# Reviewing a minibinder against a HalOD1 domain

The starting design is a 90-residue minibinder that lays a strand and a helix against a HalOD1 output domain-containing protein from Halorussus.

Target sequence: MNNGRATGGGGVDWEFEVVGERPSETVVHAVSEVHECEPVELPPLNDALDPDALDDLFGETVGGQSRHGGHLVFEYADCLVTVLGGEKIRIEETD

Starting binder: QRRRNYLRFWMDKEDGKFRVELRNRDTGRYIYIYMPQNNEINLEAIKRLFRYFLERHGFKEEVYIEKLDEFFDSSDDYDYIEEFELEELQ

The binder's third strand pairs with a target strand, with backbone hydrogen bonds from Tyr32 to target Val73 and from Tyr34 to target His71. The following loop reaches target Thr61 and Arg67. The binder's first helix then covers target Leu49, Ala53 and Leu57, while its Arg48 and Arg56 form salt bridges with target Asp56 and Asp47, respectively.

All structures and binding outcomes here are computed predictions, with no experimental measurement behind them. Each candidate is compared with the parent, the best design at that point, which changes only when a candidate improves on it.

## The sheet and the helix's charged residues

The first candidate, I31F with R48V, is predicted to be deleterious. Binder Phe31 rests on target Leu72 as isoleucine does, while Val48 contacts target Asp50 and Ala53 but cannot keep the salt bridge to Asp56. Losing that charge pair is a plausible cost, though the bulkier strand residue could also contribute.

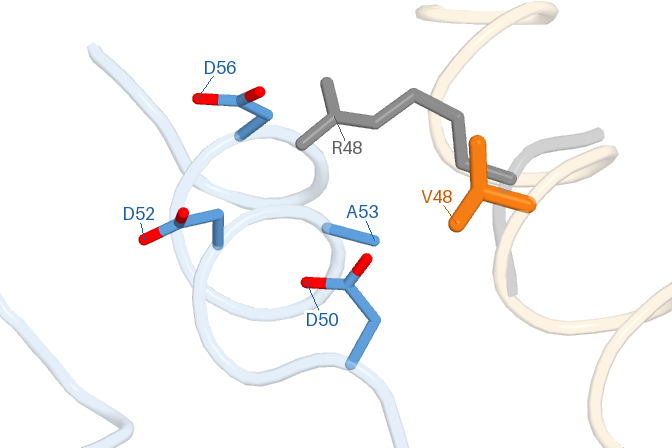
R48V near target Asp50, Asp52, Ala53 and Asp56, with the old side chain gray, the new one orange and target residues blue. Only one of the repeated predictions is pictured each time, with dashes for its possible hydrogen bonds; the text goes by what most predictions agree on, which may be fewer bonds.

Y32E with R56Q is predicted to be neutral. Glu32 gives up side-chain contact with target His71 but retains the backbone bond to Val73. Gln56 trades the salt bridge with target Asp47 for a hydrogen bond to the Asn46 backbone. Neither original side chain appears essential.

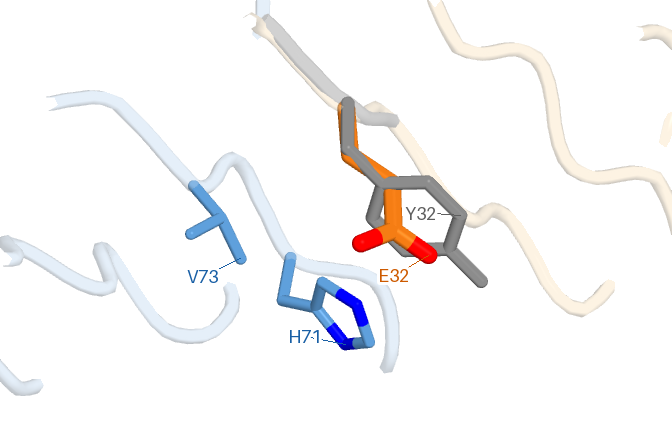
Y32E beside target His71 and Val73.

K17Y is expected to give a stronger binder, and it becomes the parent. Neither lysine nor tyrosine at this second-strand position makes steady contact with the target. Binder Met35 gains contact with target Gly70, but the contacts offer no clear explanation, and the effect may be indirect.

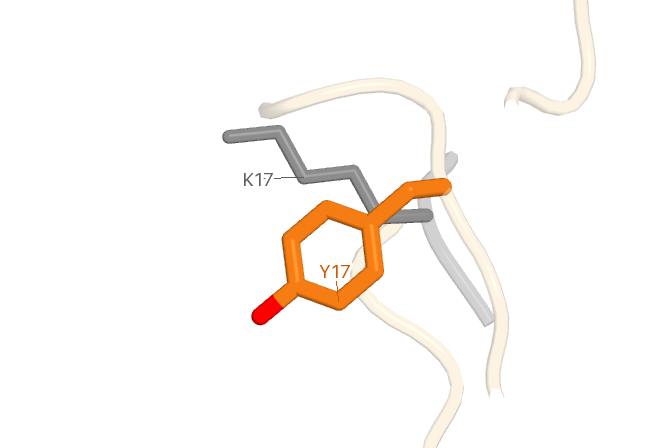
K17Y, with no target residue near enough to draw.

## The paired strand, the loop and the helix

The substitution N42F is expected to leave binding about the same. Binder Asn42 hydrogen-bonds to the backbone of target Asp56, whereas phenylalanine lies against Leu57 and His68. Nearby, binder Glu40 loses its hold on target Thr61 and Arg67. New nonpolar contact may roughly offset these losses.

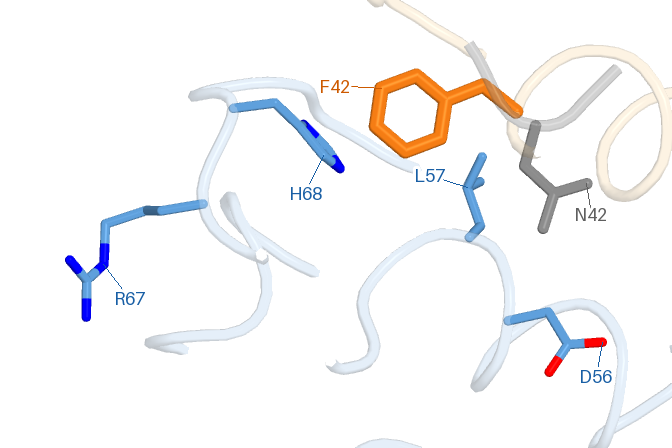
N42F among target Asp56, Leu57, Arg67 and His68.

Combining Y32E with M35F is expected to hurt. Glu32 keeps only its backbone bond to target Val73, while Phe35 adds target Phe58 to methionine's contacts with Leu57 and Gly70. Since Y32E is tolerated in its earlier pairing, suspicion falls on the rigid ring at 35, though this candidate does not isolate it.

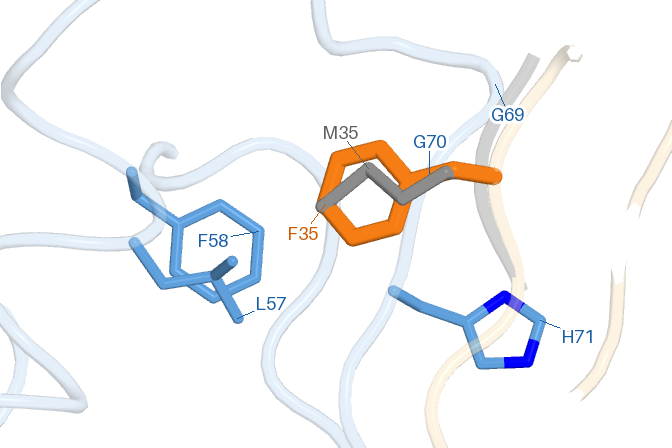
M35F with target Leu57, Phe58, Gly69, Gly70 and His71.

Y30F with P36V is predicted to be strongly deleterious. Phe30 still covers target Val73 and Leu80, and Val36 touches Gly70 as well as Gly69. Elsewhere, binder Met35, Glu40 and Ile46 lose contact with target Gly70, Thr61 and Leu57, respectively. This suggests a shift in how the binder sits, for which either substitution could be responsible.

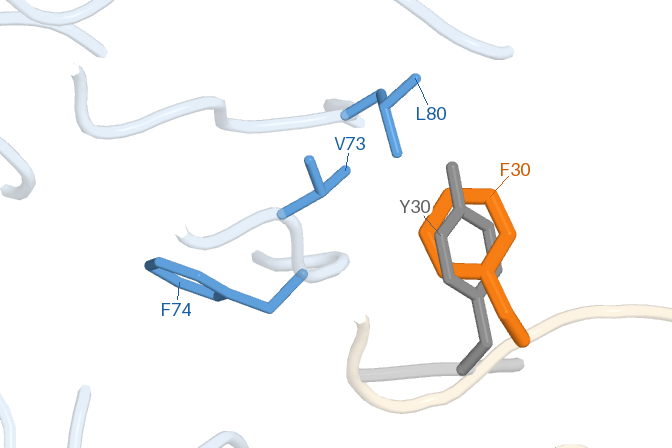
Y30F against target Val73, Phe74 and Leu80.

For R56S, the prediction is neutral. In the current parent, binder Arg56 only grazes target Asn46 and Asp47, and serine makes no steady contact. Together with the glutamine variant, this suggests that the starting salt bridge is dispensable.

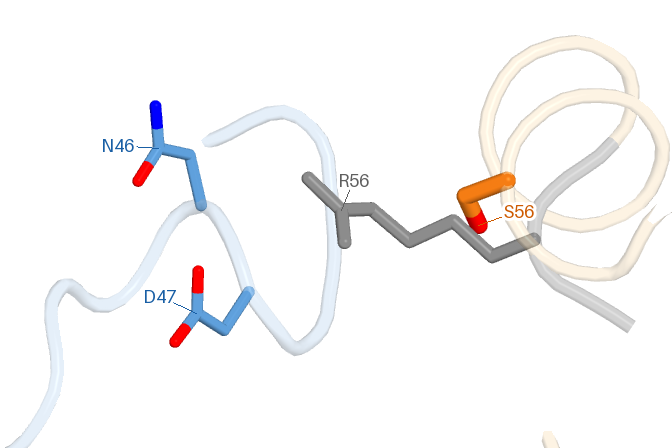
R56S near target Asn46 and Asp47.

M35I is expected to make a weaker binder. Methionine reaches target Leu57 and Gly70, but isoleucine merely brushes Gly70, and binder Ile46 also loses Leu57. Given the phenylalanine result, this site seems to suit a long, flexible side chain better than a branched or aromatic one.

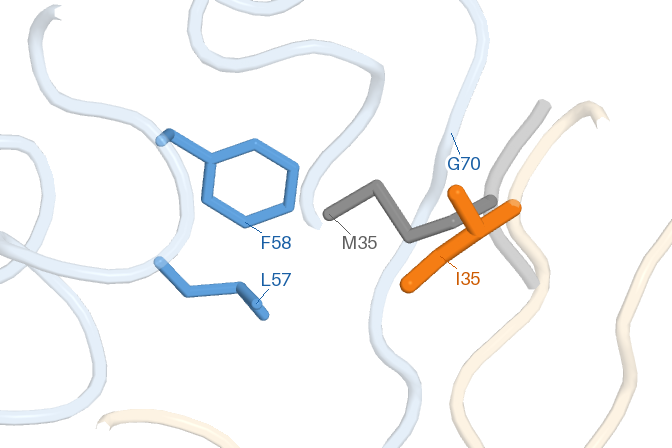
M35I beside target Leu57, Phe58 and Gly70.

The pair E40S and L49M is predicted to be neutral. Ser40 loses the hydrogen bond to the target Val62 backbone but preserves contact with Thr61 and the backbone bond to Arg67. Binder Met49 keeps target Ala53 and exchanges target Leu49 for Leu54 and Leu72. A flexible hydrophobic chain apparently fits this patch about as well as leucine.

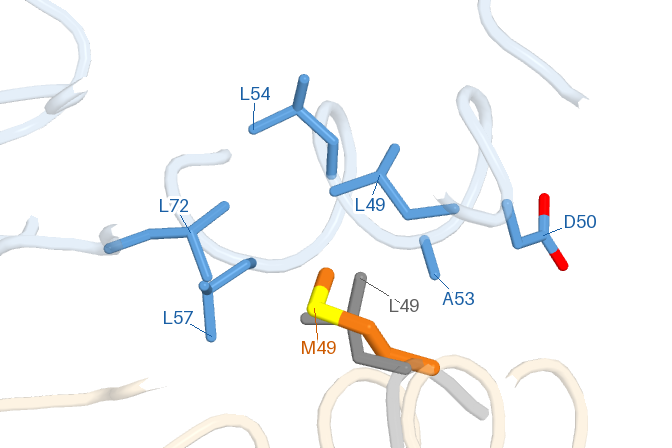
L49M among target Leu49, Ala53, Leu54, Leu57 and Leu72.

A45R is predicted to be deleterious. Like alanine, arginine sits against target Asp56 and Leu57, and it adds a hydrogen bond to the Asp56 backbone. However, binder Asn42 loses its own bond to that backbone, and Glu40 loses target Thr61 and Arg67. The larger side chain probably crowds the neighboring loop.

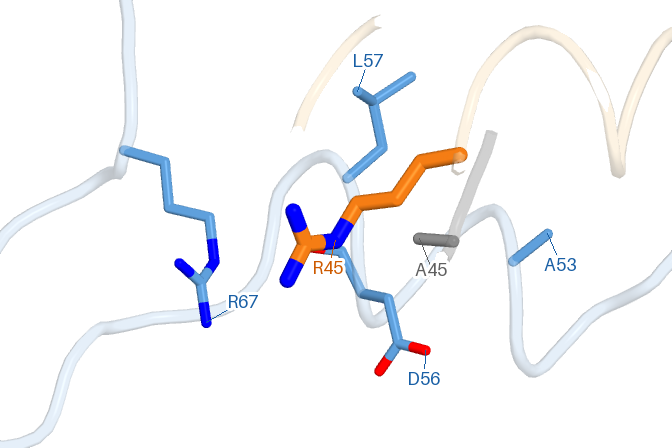
A45R with target Ala53, Asp56, Leu57 and Arg67.

With I31S and N42Y, the candidate is expected to bind more weakly. Ser31 loses isoleucine's contact with target Leu72 and only skims Val73. Tyr42 behaves much like Phe42, trading the bond to target Asp56 for contact with Leu57 and His68. Because phenylalanine is tolerated there, the loss of hydrophobic bulk at 31 is the likelier cause.

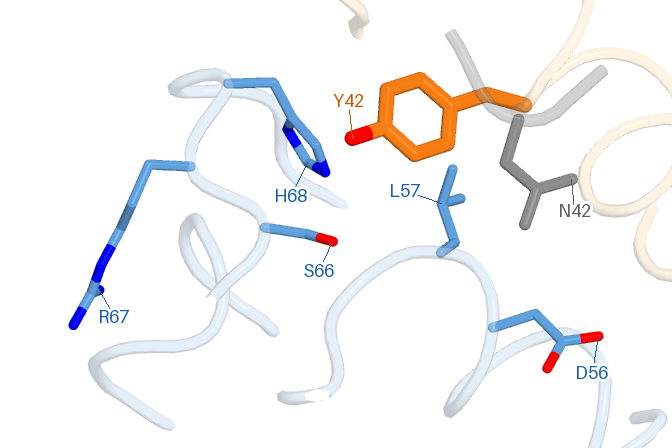
N42Y near target Asp56, Leu57, Ser66, Arg67 and His68.

P36Y is expected to make little difference. Tyrosine touches target Gly69 as proline does, although binder Met35 loses Gly70. Proline is therefore apparently not required, so the earlier large setback may reflect valine in particular or the accompanying Y30F.

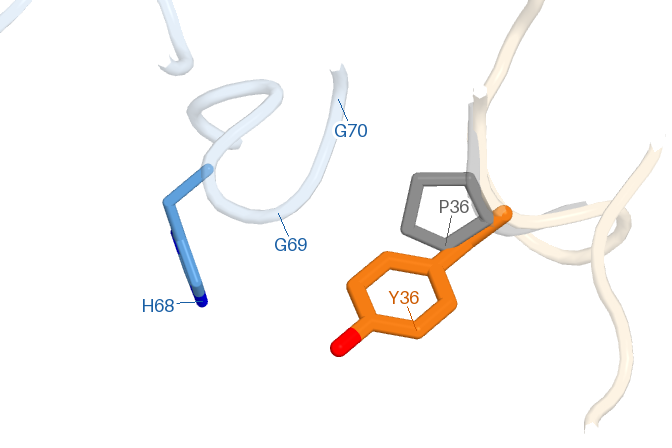
P36Y beside target His68, Gly69 and Gly70.

Y32L with A45L is expected to hurt badly. Leu32 retains both the backbone bond and side-chain contact with target Val73, but loses His71. Leu45 touches target Asp56 and Leu57, and binder Asn42 again loses its bond to Asp56. Crowding at 45 would fit both this and the arginine result, though Leu32 may share the cost.

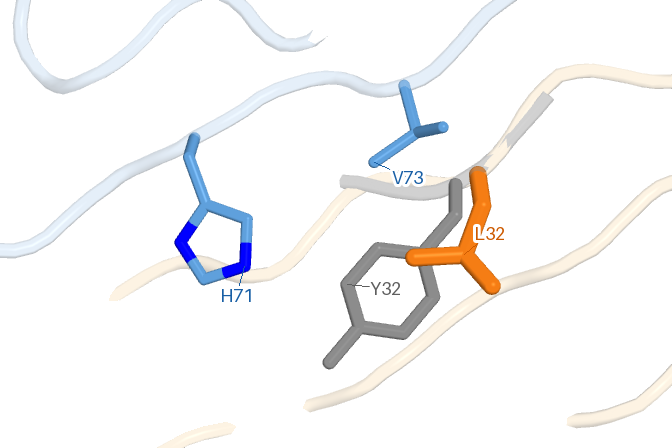
Y32L beside target His71 and Val73.

On its own, I41E is predicted to be strongly deleterious. Binder Ile41 hardly meets target Arg67, and glutamate makes no steady contact. Yet Glu40 loses target Thr61 and Arg67, and distant binder Tyr30 loses target Leu80. Isoleucine may support the loop's shape in a way that a charged side chain cannot.

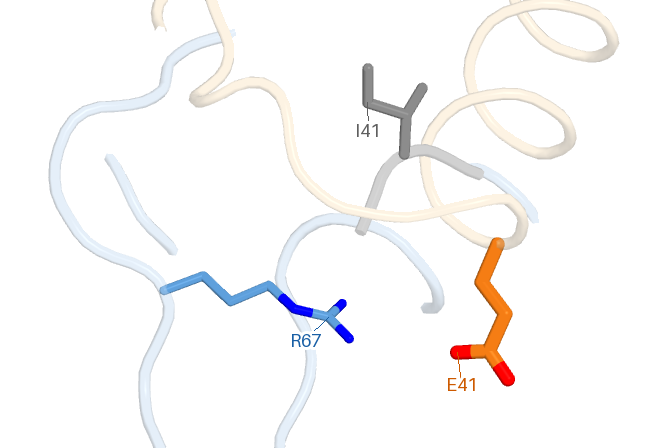
I41E near target Arg67, with the old binder laid onto the new pose.

N39D with L49F is expected to give a much weaker binder. Asp39 loses asparagine's hydrogen bond to the target His68 backbone, perhaps because a carboxylate cannot act as a donor. Binder Phe49 adds target Leu54, Leu57 and Leu72 to leucine's contacts, but wider contact need not mean a better fit. Either the lost bond or an oversized ring could explain the result.

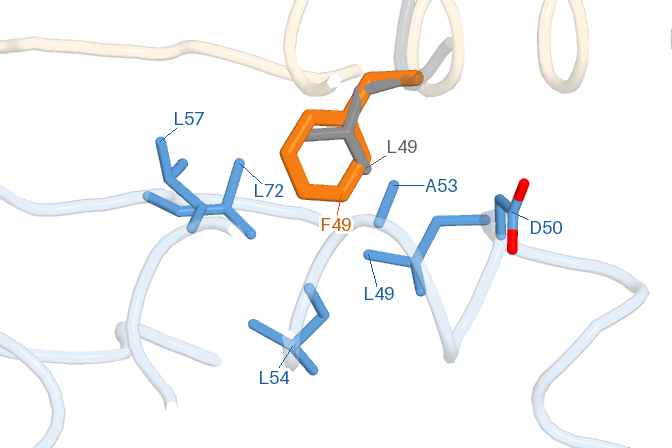
L49F among target Leu49, Ala53, Leu54, Leu57 and Leu72.

Together, Y32F and N42Y are predicted to be neutral. Phe32 keeps its backbone bond and packing with target Val73, without touching His71. Tyr42 swaps the bond to target Asp56 for contact with Leu57, and binder Glu40 again loses Thr61 and Arg67. Tolerance of Tyr42 here strengthens the case against Ser31 in the earlier pairing.

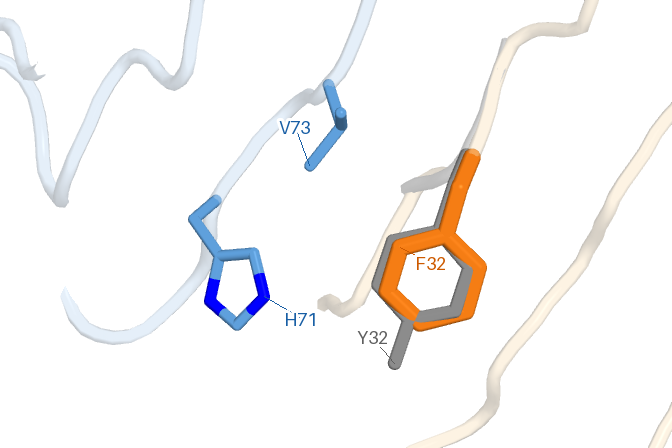
Y32F beside target His71 and Val73.

## The ends of the strand and the helix's aromatic contact

R19E with R29K is predicted to be beneficial, and both substitutions pass into the parent. Binder position 19 has no steady target contact before or after. Arg29 only just reaches target Glu75, whereas Lys29 lies against it and forms a salt bridge. That charge pair is a plausible source of the gain, although Glu19 could help indirectly by making the binder less positive.

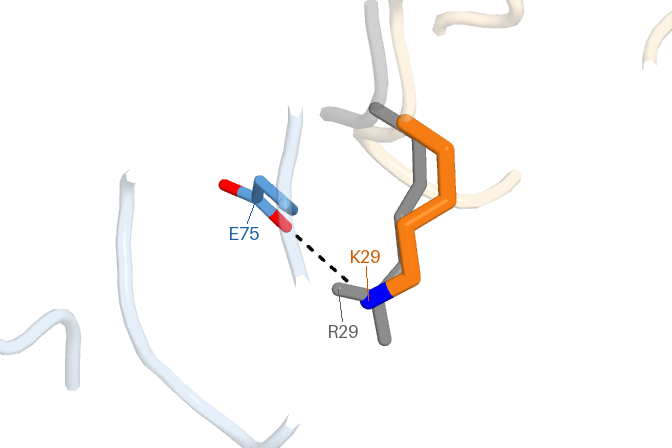
R29K beside target Glu75.

Y34G with Y52H is predicted to be severely deleterious. Gly34 keeps the backbone bond to target His71 but has no side chain to lay against it. His52 preserves tyrosine's contacts with target Asn46, Leu49 and Asp50 and adds a hydrogen bond to Asn46. Lost packing and a more flexible strand make glycine the likelier cause, but the two are not tested separately.

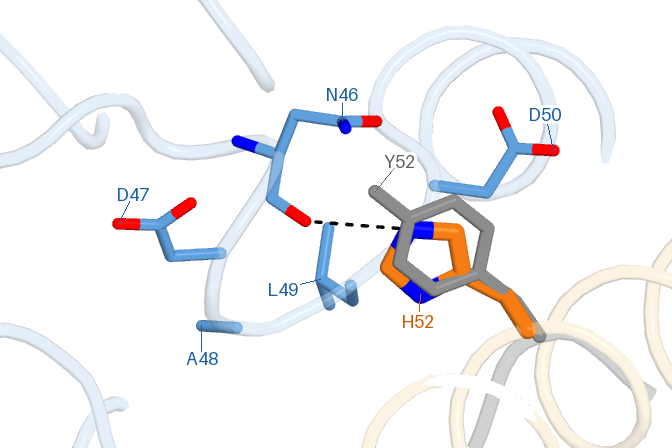
Y52H with target Asn46, Asp47, Ala48, Leu49 and Asp50.

## What the target favors

The best design carries K17Y, R19E and R29K. It is expected to be a stronger binder than the start, and its interface is predicted with confidence.

Final binder: QRRRNYLRFWMDKEDGYFEVELRNRDTGKYIYIYMPQNNEINLEAIKRLFRYFLERHGFKEEVYIEKLDEFFDSSDDYDYIEEFELEELQ

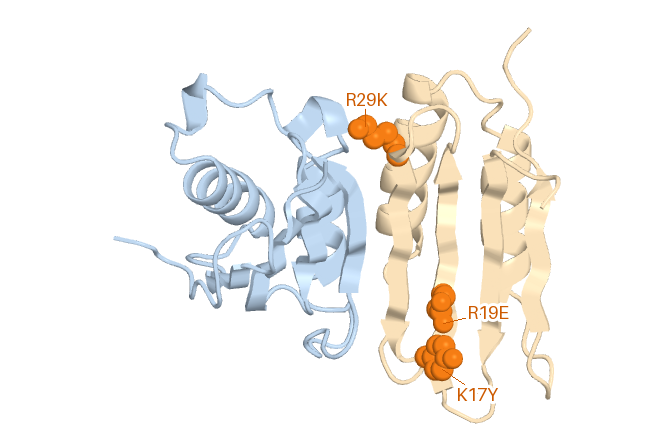
The final complex, with the target pale blue, the binder pale orange and side chains that differ from the start as orange spheres.

The predictions favor a strand paired through binder positions 32 and 34 with target Val73 and His71, alongside nonpolar cover for target Leu57 and its neighbors. On that strand, they favor methionine at 35 and, from paired substitutions only, isoleucine at 31, tyrosines at 30 and 34, and a lysine at 29 facing target Glu75.

On the binder's helix, the preference is for a small residue at 45 and leucine or methionine at 49. Arg48, opposite target Asp56, and Tyr52 are worth retaining, though neither is tested alone. In the loop, the predictions favor Ile41 despite its scant target contact and, less certainly, Asn39. Away from the interface, Tyr17 is favored and Glu19 may contribute.

Binder positions 32, 36, 40, 42 and 56 each accept some variation without predicted gain. The changes to avoid are bulk at 45, glutamate at 41, isoleucine at 35 and, more tentatively, aromatic rings at 35 or 49, serine at 31 and glycine at 34.